The target is a TRASH domain-containing protein from Verrucomicrobiota.

Target sequence: MKNTLLIIAIALLLGCNSTNLTNAKAYPLKTCIVSDNDLNSMGKPVVIMHEGQQIKFCCKPCIKKFKKDPAKYLVKLEE

Starting antibody Fv, with heavy (HC) and light (LC) chains each numbered sequentially: VH: QVQLVQSGAEVKKPGASVKVSCKASGYTFTVYYMHWVRQAPGQGLEWMGYIDGDDGDTEYNQKFKDRVTMTRDTSTSTVYMELSSLRSEDTAVYYCARRSLREGGLAYWGQGTLVTVSS VL: DVVMTQSPLSLPVTLGQPASISCRSSQSLDDYDGDSILHWFQQRPGQSPRRLIYKVSNRASGVPDRFSGSGSGTDFTLKISRVEAEDVGVYYCSQSLFYPITFGGGTKVEIK

Folding the sequences together gives this model.
């Protein structure tokens, strides 16, 4: 109870980015949402936030493809 | 339930081309990559390439780059692999396969298509 | 290309006895998080390959617990604790970290 209230109060004081990080839904796949490659195949995965959901990519070029039509790729999370 | 159903066996002469189809169901075809893997009789498995179901972008194993063409038809959820200038050593079972997104690796395989190249 | 080397090529085994198959890669299969992107496939006579083990040690759905995998980096092992008649077939290791995806040459398991 007290820890939950403290977290909420800190998030409100620190702004939207802190709230998004604490409430974000974890990325459930082991692969890039765009390319289907294993996430860590090209070094550190790139992570973005999309409407409260973490999204991960094997490399930066995949981000542009995702942002062009996010709804298209988000169906993959239902797997 | 992901299903990959391939076209039937083919018999070809050297120098001809073959086009094998792989019809996908049970998932959103247009946002997944499809892979092709072949197996010559009594031999191991050899990756040929992939195609992006969305935009048709491809990557081919360098061994086949000059002879393989992969295409897709989003209206039928079907991927095609065409191999040209066939030789006897192209006699093989050809498989389409798709990765598992949660586990990785090629988890879903078609039933295979035997292509026989003989004089 | 990553070369995958399996041994033995042929493995005759008495029913109920253990079997062990080795796979070695020409370079590390470890990804950024330290997971090795190495898989094992079983191919029964006349069938498509079936994924047995993904990422070294995780059994795919429906795979009996007598199958286990271990290893990291460049050296990997598939073990069958007690071979059954249905285990006859060819076993392949494969890496999917790098393109082209490559497979080992296979290990034919037979009952002797």
């Amino acid at each position: 109870m007290k820890n939950t209230l403290l977290i909420i109060a800190i998030a409100l004081l620190l702004g939207c980015n802190s709230t998004n990080l604490t409430n974000a839904k974890a990325y459930p796949l082991k692969t890039c949402i765009v390319s289907d490659n294993d996430l860590n195949s090209m070094g550190k995965p790139v992570v973005i936030m999309h409407e409260g959901q973490q999204i991960k990519f094997c490399c930066k070029p995949c981000i542009k493809k995702f942002k062009k039509d996010p709804a298209k790729y988000l169906v993959k999370l239902e797997e | 339930q992901v299903q990959l159903v391939q076209s039937g066996a083919e018999v070809k002469k050297p120098g001809a081309s073959v086009k094998v189809s792989c019809k996908a169901s049970g998932y959103t075809f247009t946002v997944y990559y499809m892979h092709w893997v072949r197996q010559a009789p009594g031999q191991g498995l050899e990756w040929m390439g992939y195609i992006d179901g969305d935009d048709g972008d491809t990557e081919y194993n360098q061994k086949f780059k000059d002879r393989v063409t992969m295409t897709r038809d989003t209206s039928t959820s079907t991927v095609y692999m065409e191999l040209s200038s066939l030789r006897s050593e192209d006699t093989a079972v050809y498989y389409c396969a798709r990765r598992s997104l949660r586990e990785g690796g090629l988890a879903y395989w078609g039933q295979g298509t035997l292509v026989t190249v003989s004089s | 290309d990553v070369v995958m080397t399996q041994s033995p090529l042929s493995l005759p085994v008495t029913l109920g006895q253990p079997a062990s198959i080795s796979c070695r890669s020409s370079q590390s299969l470890d990804d950024y998080d330290g997971d090795s992107i190495l898989h094992w496939f079983q191919q029964r006579p006349g069938q498509s390959p079936r994924r047995l083990i993904y990422k070294v040690s995780n059994r795919a759905s429906g795979v009996p617990d007598r199958f286990s995998g271990s290893g990291s980096g460049t050296d990997f092992t598939l073990k069958i604790s007690r071979v059954e008649a249905e285990d006859v077939g060819v076993y392949y290791c494969s890496q999917s970290l790098f393109y082209p995806i490559t497979f080992g040459g296979g290990t034919k398991v037979e009952i002797k």

All structures and binding outcomes here are computed predictions, not measurements.

## Design 1: HC 32

Changing HC tyrosine 32 to arginine gives what is probably a weaker binder than the starting template. In CDR-H1, tyrosine lies against target Lys76 and hydrogen-bonds to Glu79. Arginine forms salt bridges with target Asp36 and Glu79 but brings positive charge close to Lys76, a repulsion that may outweigh the gain.

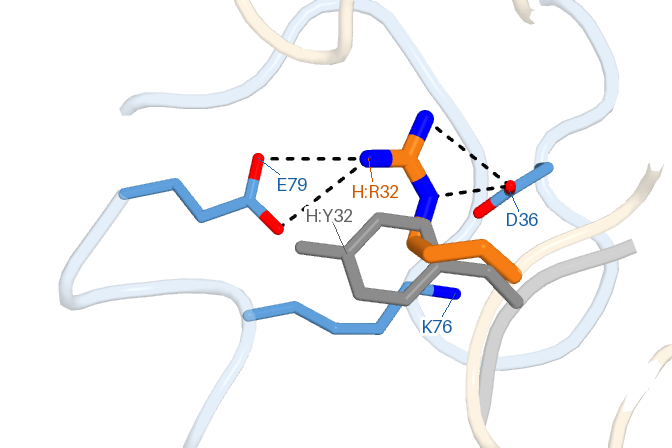
HC tyrosine 32 (gray) to arginine (orange), with target Asp36, Lys76 and Glu79 (blue). Here and below, any dashes link polar atoms that lie close in one sampled model; only those that persist from model to model count as bonds in the text.

## Design 2: LC 99

If LC tyrosine 99 changes to glutamate, the complex is predicted to be far less stable. This CDR-L3 tyrosine both touches and hydrogen-bonds to target Asn37. The variant cannot be placed reliably on the target, but an acid may be unwelcome where Asn37 is flanked by Asp36 and Asp38.

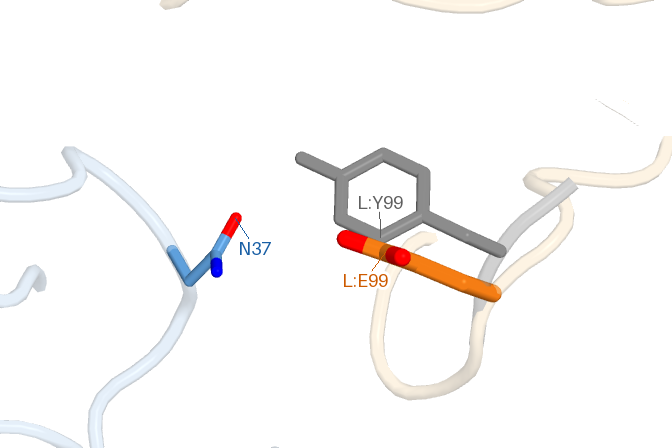
LC tyrosine 99 to glutamate, with target Asn37.

## Design 3: HC 55

Given HC aspartate 55 to glutamate, the model expects essentially unaltered binding, and the template stays. In CDR-H2, both position 55 and HC Asp52 lose their salt bridges to target Lys65, while HC Asp57 gains one. Neighboring acids seem able to stand in for each other.

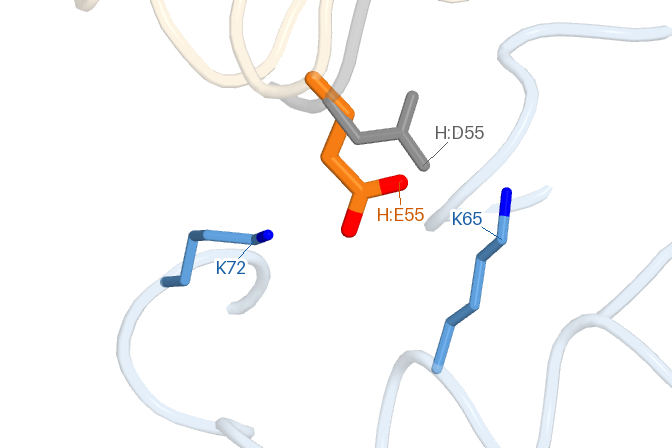
HC aspartate 55 to glutamate, with target Lys65 and Lys72.

## Design 4: HC 108

With HC tyrosine 108 changed to tryptophan, the antibody is predicted to grip the target less well. This CDR-H3 tyrosine has no lasting target contact, and the larger ring only grazes target Glu79. LC Tyr99 also stops resting against target Asn37, so the cost may be indirect.

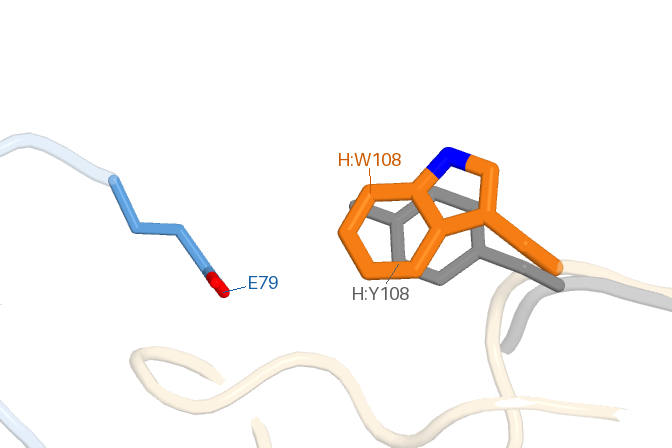
HC tyrosine 108 to tryptophan, with target Glu79.

## Design 5: LC 97

Changing LC leucine 97 to methionine probably yields a stronger binder, and this becomes the template. Both side chains meet target Ser41 from CDR-L3. LC Ile37 now reaches Ser41 too, and HC Leu101 gains a backbone hydrogen bond to target Glu79, although LC Asp31 loses its bond to target Asn40. Flexible methionine may let the surrounding loops settle more favorably.

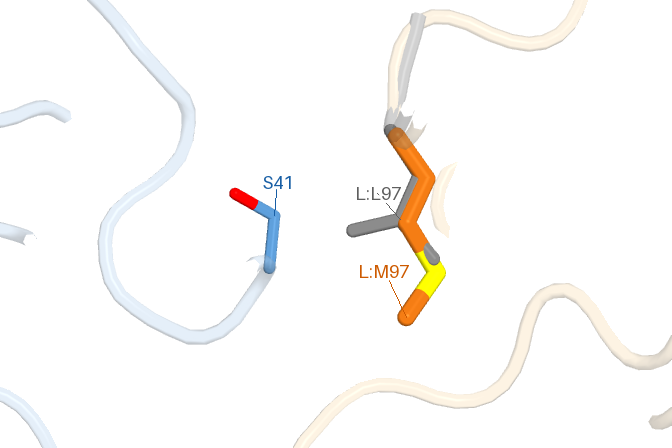
LC leucine 97 to methionine, with target Ser41.

## Design 6: HC 52, HC 104 and LC 99

Assuming HC aspartate 52 to glycine, HC glycine 104 to lysine and LC tyrosine 99 to aspartate, the modeled complex is much less stable. In the template, HC Asp52 pairs with target Lys65, HC Gly104 brushes target Asp38, and LC Tyr99 bonds to target Asn37. No dependable binding geometry emerges, and the substitutions' separate effects are unknown.

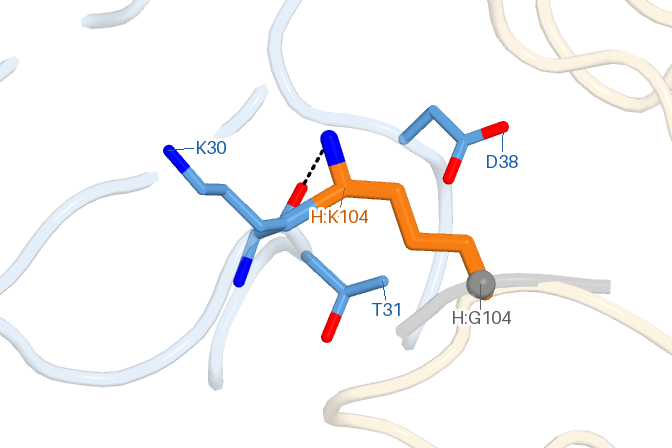
HC glycine 104 to lysine, with target Lys30, Thr31 and Asp38.

## Design 7: LC 99

For LC tyrosine 99 to asparagine, the model expects greatly diminished binding. The hydrogen bond to target Asn37 disappears, and LC Tyr32 and LC Asp33 loosen their hold on target Asn40. Asparagine can form hydrogen bonds, but in this setting it seems too short to reach tyrosine's partner.

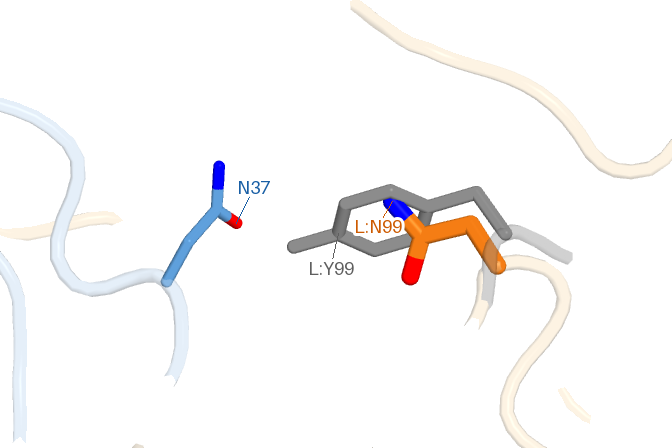
LC tyrosine 99 to asparagine, with target Asn37.

## Design 8: HC 99, HC 102 and LC 55

With HC arginine 99 to isoleucine, HC arginine 102 to lysine and LC lysine 55 to glutamate, the predicted grip is far poorer. In the template's CDR-H3, Arg99 forms a salt bridge with target Asp38, and Arg102 bonds to the target backbone at Leu77 and Glu79. LC Lys55 only skims target Lys30 and Asp38. The variant's placement is uncertain, but losing both guanidinium groups, which are versatile hydrogen-bond donors, is a plausible cause.

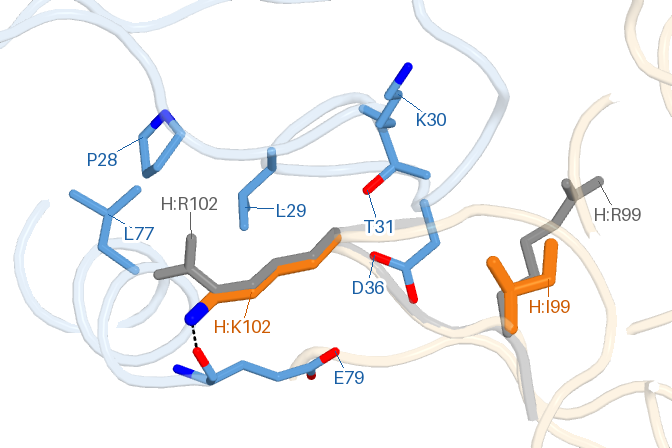
HC arginine 102 to lysine and arginine 99 to isoleucine, with target Pro28, Leu29, Lys30, Thr31, Asp36, Leu77 and Glu79.

## Design 9: HC 103, HC 105 and LC 32

The variant combining HC glutamate 103 to isoleucine, HC glycine 105 to isoleucine and LC tyrosine 32 to leucine probably binds far more weakly than the template. The HC positions make little or no target contact before or after. In CDR-L1, leucine keeps tyrosine's contacts with target Gly43 and Lys44 but loses Asn40, backbone hydrogen bond included. That loss could matter, as could branched side chains constraining CDR-H3.

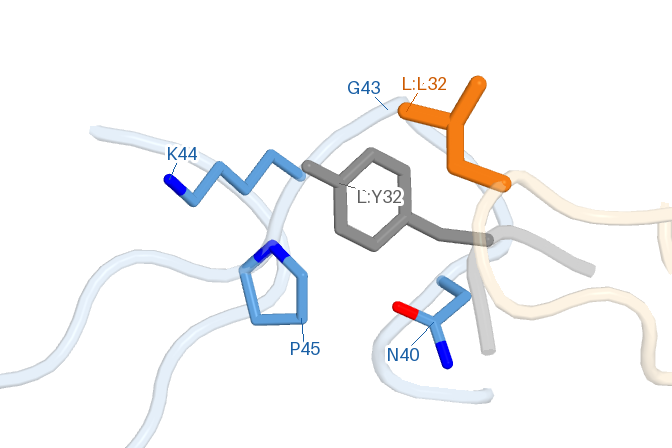
LC tyrosine 32 to leucine, with target Asn40, Gly43, Lys44 and Pro45.

## Design 10: HC 31, LC 31 and LC 33

Should the antibody acquire HC valine 31 to tryptophan, LC aspartate 31 to histidine and LC aspartate 33 to threonine, the complex is expected to be much less stable. The valine nestles against target Lys72, Tyr73 and Lys76, while both aspartates meet target Asn40. The model finds no convincing arrangement for the variant. Crowding by tryptophan and loss of the CDR-L1 acids are both possible explanations.

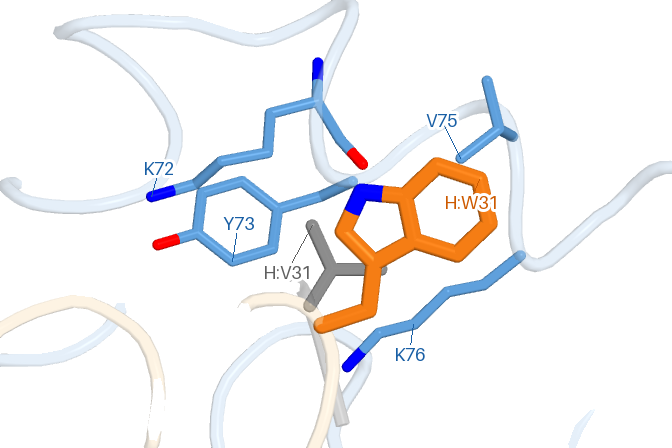
HC valine 31 to tryptophan, with target Lys72, Tyr73, Val75 and Lys76.

## Design 11: LC 36

Given LC serine 36 to asparagine, predicted binding is about the same, and the template is retained. Neither residue engages the target steadily, which likely explains why this CDR-L1 position tolerates a polar exchange.

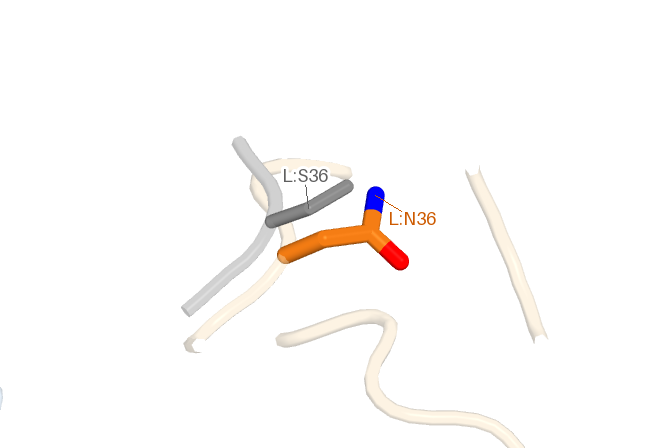
LC serine 36 to asparagine, with no target residue near enough to draw.

## Design 12: HC 101

With HC leucine 101 changed to glutamate, the antibody is predicted to hold the target far less firmly. This CDR-H3 leucine sits among target Leu29, Asp36, Lys76 and Glu79, and its backbone bonds to target Lys30, Thr31 and Glu79. The variant has no trustworthy modeled position. A carboxylate here would probably sacrifice nonpolar contact while approaching the target's own acids.

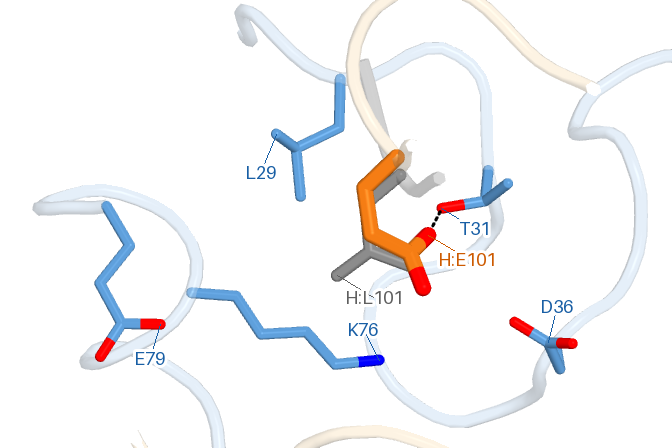
HC leucine 101 to glutamate, with target Leu29, Thr31, Asp36, Lys76 and Glu79.

## Design 13: HC 101, LC 37 and LC 99

Together, HC leucine 101 to threonine, LC isoleucine 37 to arginine and LC tyrosine 99 to glutamate probably make a much weaker binder. The smaller threonine still touches target Leu29 but no longer reaches Asp36, Lys76 or Glu79, and the glutamate hardly meets target Asn37. Arginine turns isoleucine's contact with target Asp38 into a salt bridge, apparently too little to compensate.

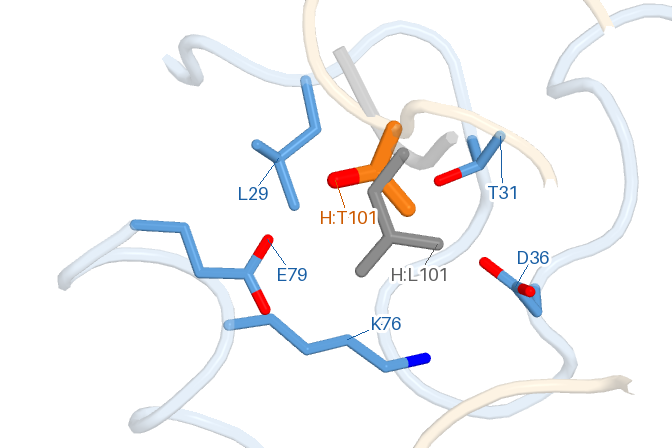
HC leucine 101 to threonine, with target Leu29, Thr31, Asp36, Lys76 and Glu79.

## Design 14: HC 32, HC 55 and LC 99

If the antibody takes on HC tyrosine 32 to arginine, HC aspartate 55 to glutamate and LC tyrosine 99 to asparagine, the complex is predicted to be more stable. All three pass into the new template.

Arginine again bridges to target Asp36 and Glu79, despite nearby Lys76. This time glutamate keeps the salt bridge to target Lys65, and asparagine keeps the hydrogen bond to target Asn37. HC Tyr33 and HC Arg99 also gain contacts with target Asp36. None of these substitutions helped singly, although the first two were tested before LC Met97 arrived. Together they may seat the antibody in a way that suits the new side chains.

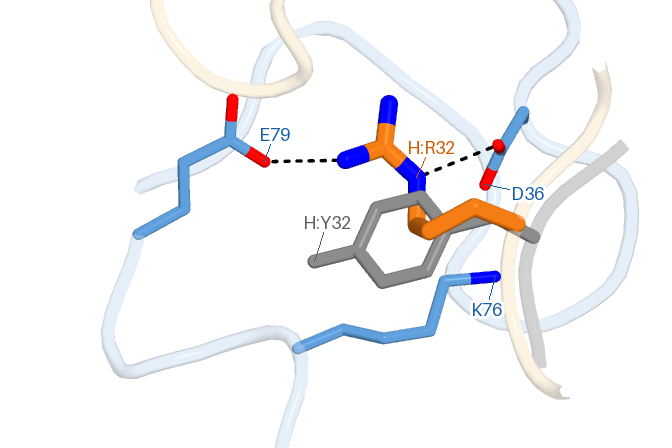
HC tyrosine 32 to arginine, with target Asp36, Lys76 and Glu79.

## Design 15: HC 52

For HC aspartate 52 to glutamate, the model expects diminished binding. Aspartate only grazes target Lys65 in this template, and glutamate only grazes target Lys72. New salt bridges appear elsewhere, but HC Arg32, Tyr33 and Arg99 each lose an interaction with target Asp36. The longer side chain may nudge the heavy chain away from that residue.

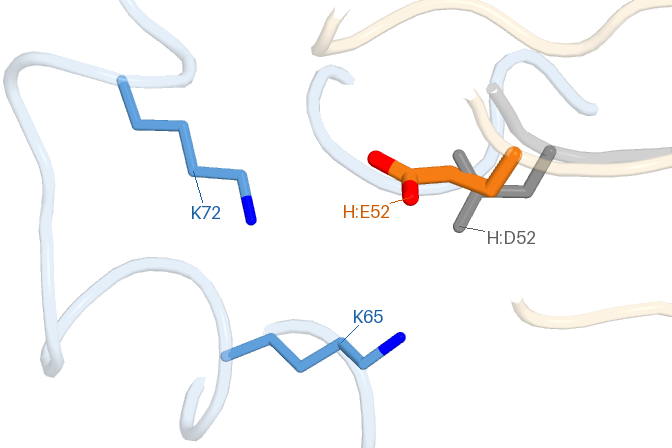
HC aspartate 52 to glutamate, with target Lys65 and Lys72.

## Design 16: HC 32, HC 55 and LC 97

With HC arginine 32 to tyrosine, HC glutamate 55 to aspartate and LC methionine 97 to leucine, the predicted grip is much worse. Aspartate still pairs with target Lys65, and leucine, like methionine, touches target Asp38. Tyrosine keeps Lys76 on the target but forfeits the salt bridges to Asp36 and Glu79. These reversions leave LC Asn99 as the only change from the start, again suggesting that it needs its companion substitutions.

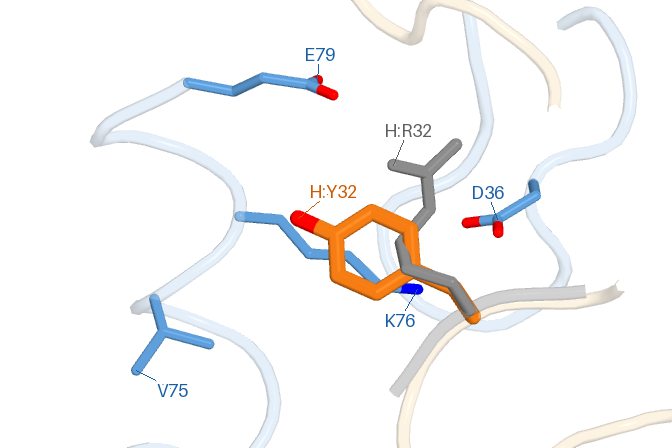
HC arginine 32 to tyrosine, with target Asp36, Val75, Lys76 and Glu79.

## Design 17: HC 50, HC 100 and HC 101

Relative to the template, a variant with HC tyrosine 50 to tryptophan, HC serine 100 to alanine and HC leucine 101 to lysine is probably a far weaker binder. HC Tyr50 hydrogen-bonds to target Asn37, while HC Ser100 lies lightly against target Thr31 and Glu79. The variant cannot be positioned with confidence. Placing a charge in leucine's niche beside target Leu29 and Lys76 is a likely liability, though it is not tested alone here.

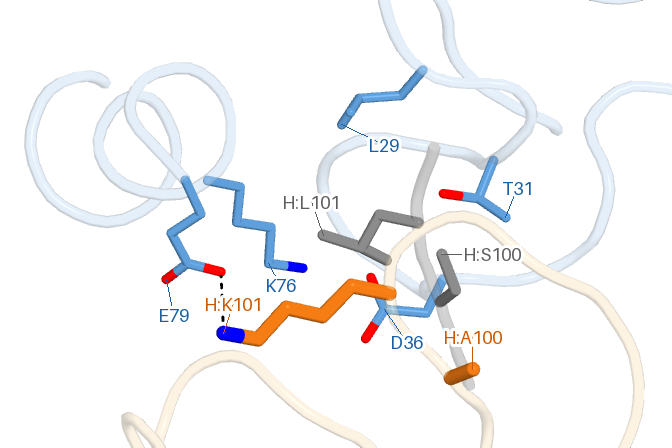
HC leucine 101 to lysine and serine 100 to alanine, with target Leu29, Thr31, Asp36, Lys76 and Glu79.

## What the target favors

Design 14 is the best overall, with a confidently modeled interface and far better predicted binding than the start. It carries HC Arg32, HC Glu55, LC Met97 and LC Asn99.

Final sequence: VH: QVQLVQSGAEVKKPGASVKVSCKASGYTFTVRYMHWVRQAPGQGLEWMGYIDGDEGDTEYNQKFKDRVTMTRDTSTSTVYMELSSLRSEDTAVYYCARRSLREGGLAYWGQGTLVTVSS VL: DVVMTQSPLSLPVTLGQPASISCRSSQSLDDYDGDSILHWFQQRPGQSPRRLIYKVSNRASGVPDRFSGSGSGTDFTLKISRVEAEDVGVYYCSQSMFNPITFGGGTKVEIK

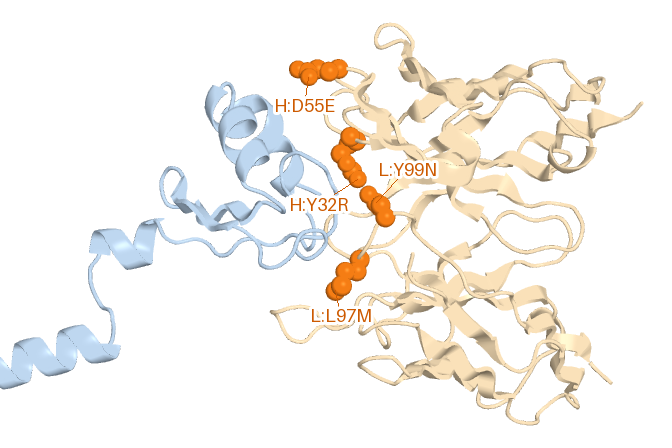
The final complex, with the target pale blue, the antibody pale orange and side chains that differ from the start as orange spheres.

The predictions favor a nonpolar anchor surrounded by complementary charges. HC Leu101 is that anchor, filling the space among target Leu29, Thr31, Asp36, Lys76 and Glu79, with compact HC Val31 against target Lys72 and Lys76. Arginines at HC 32, 98, 99 and 102 engage target Asp36 or Glu79 through salt bridges or bonds to the backbone. Acids at HC 54, 55 and 57 face target Lys72 or Lys65, and aspartates at LC 31, 33 and 35 face target Lys30.

Target Asn37 is best served by neutral hydrogen-bonding partners: HC Tyr50, plus tyrosine at LC 99 or asparagine when HC Arg32 and Glu55 accompany it. Methionine is favored at LC 97, beside target Asp38, and LC Tyr32 covers target Asn40, Lys44 and Pro45.

The predictions argue against charged or small polar residues at HC 101, acids at LC 99, a longer acid at HC 52 and a larger ring at HC 108. They also favor judging substitutions in combination, since one that is costly alone can belong to the best design.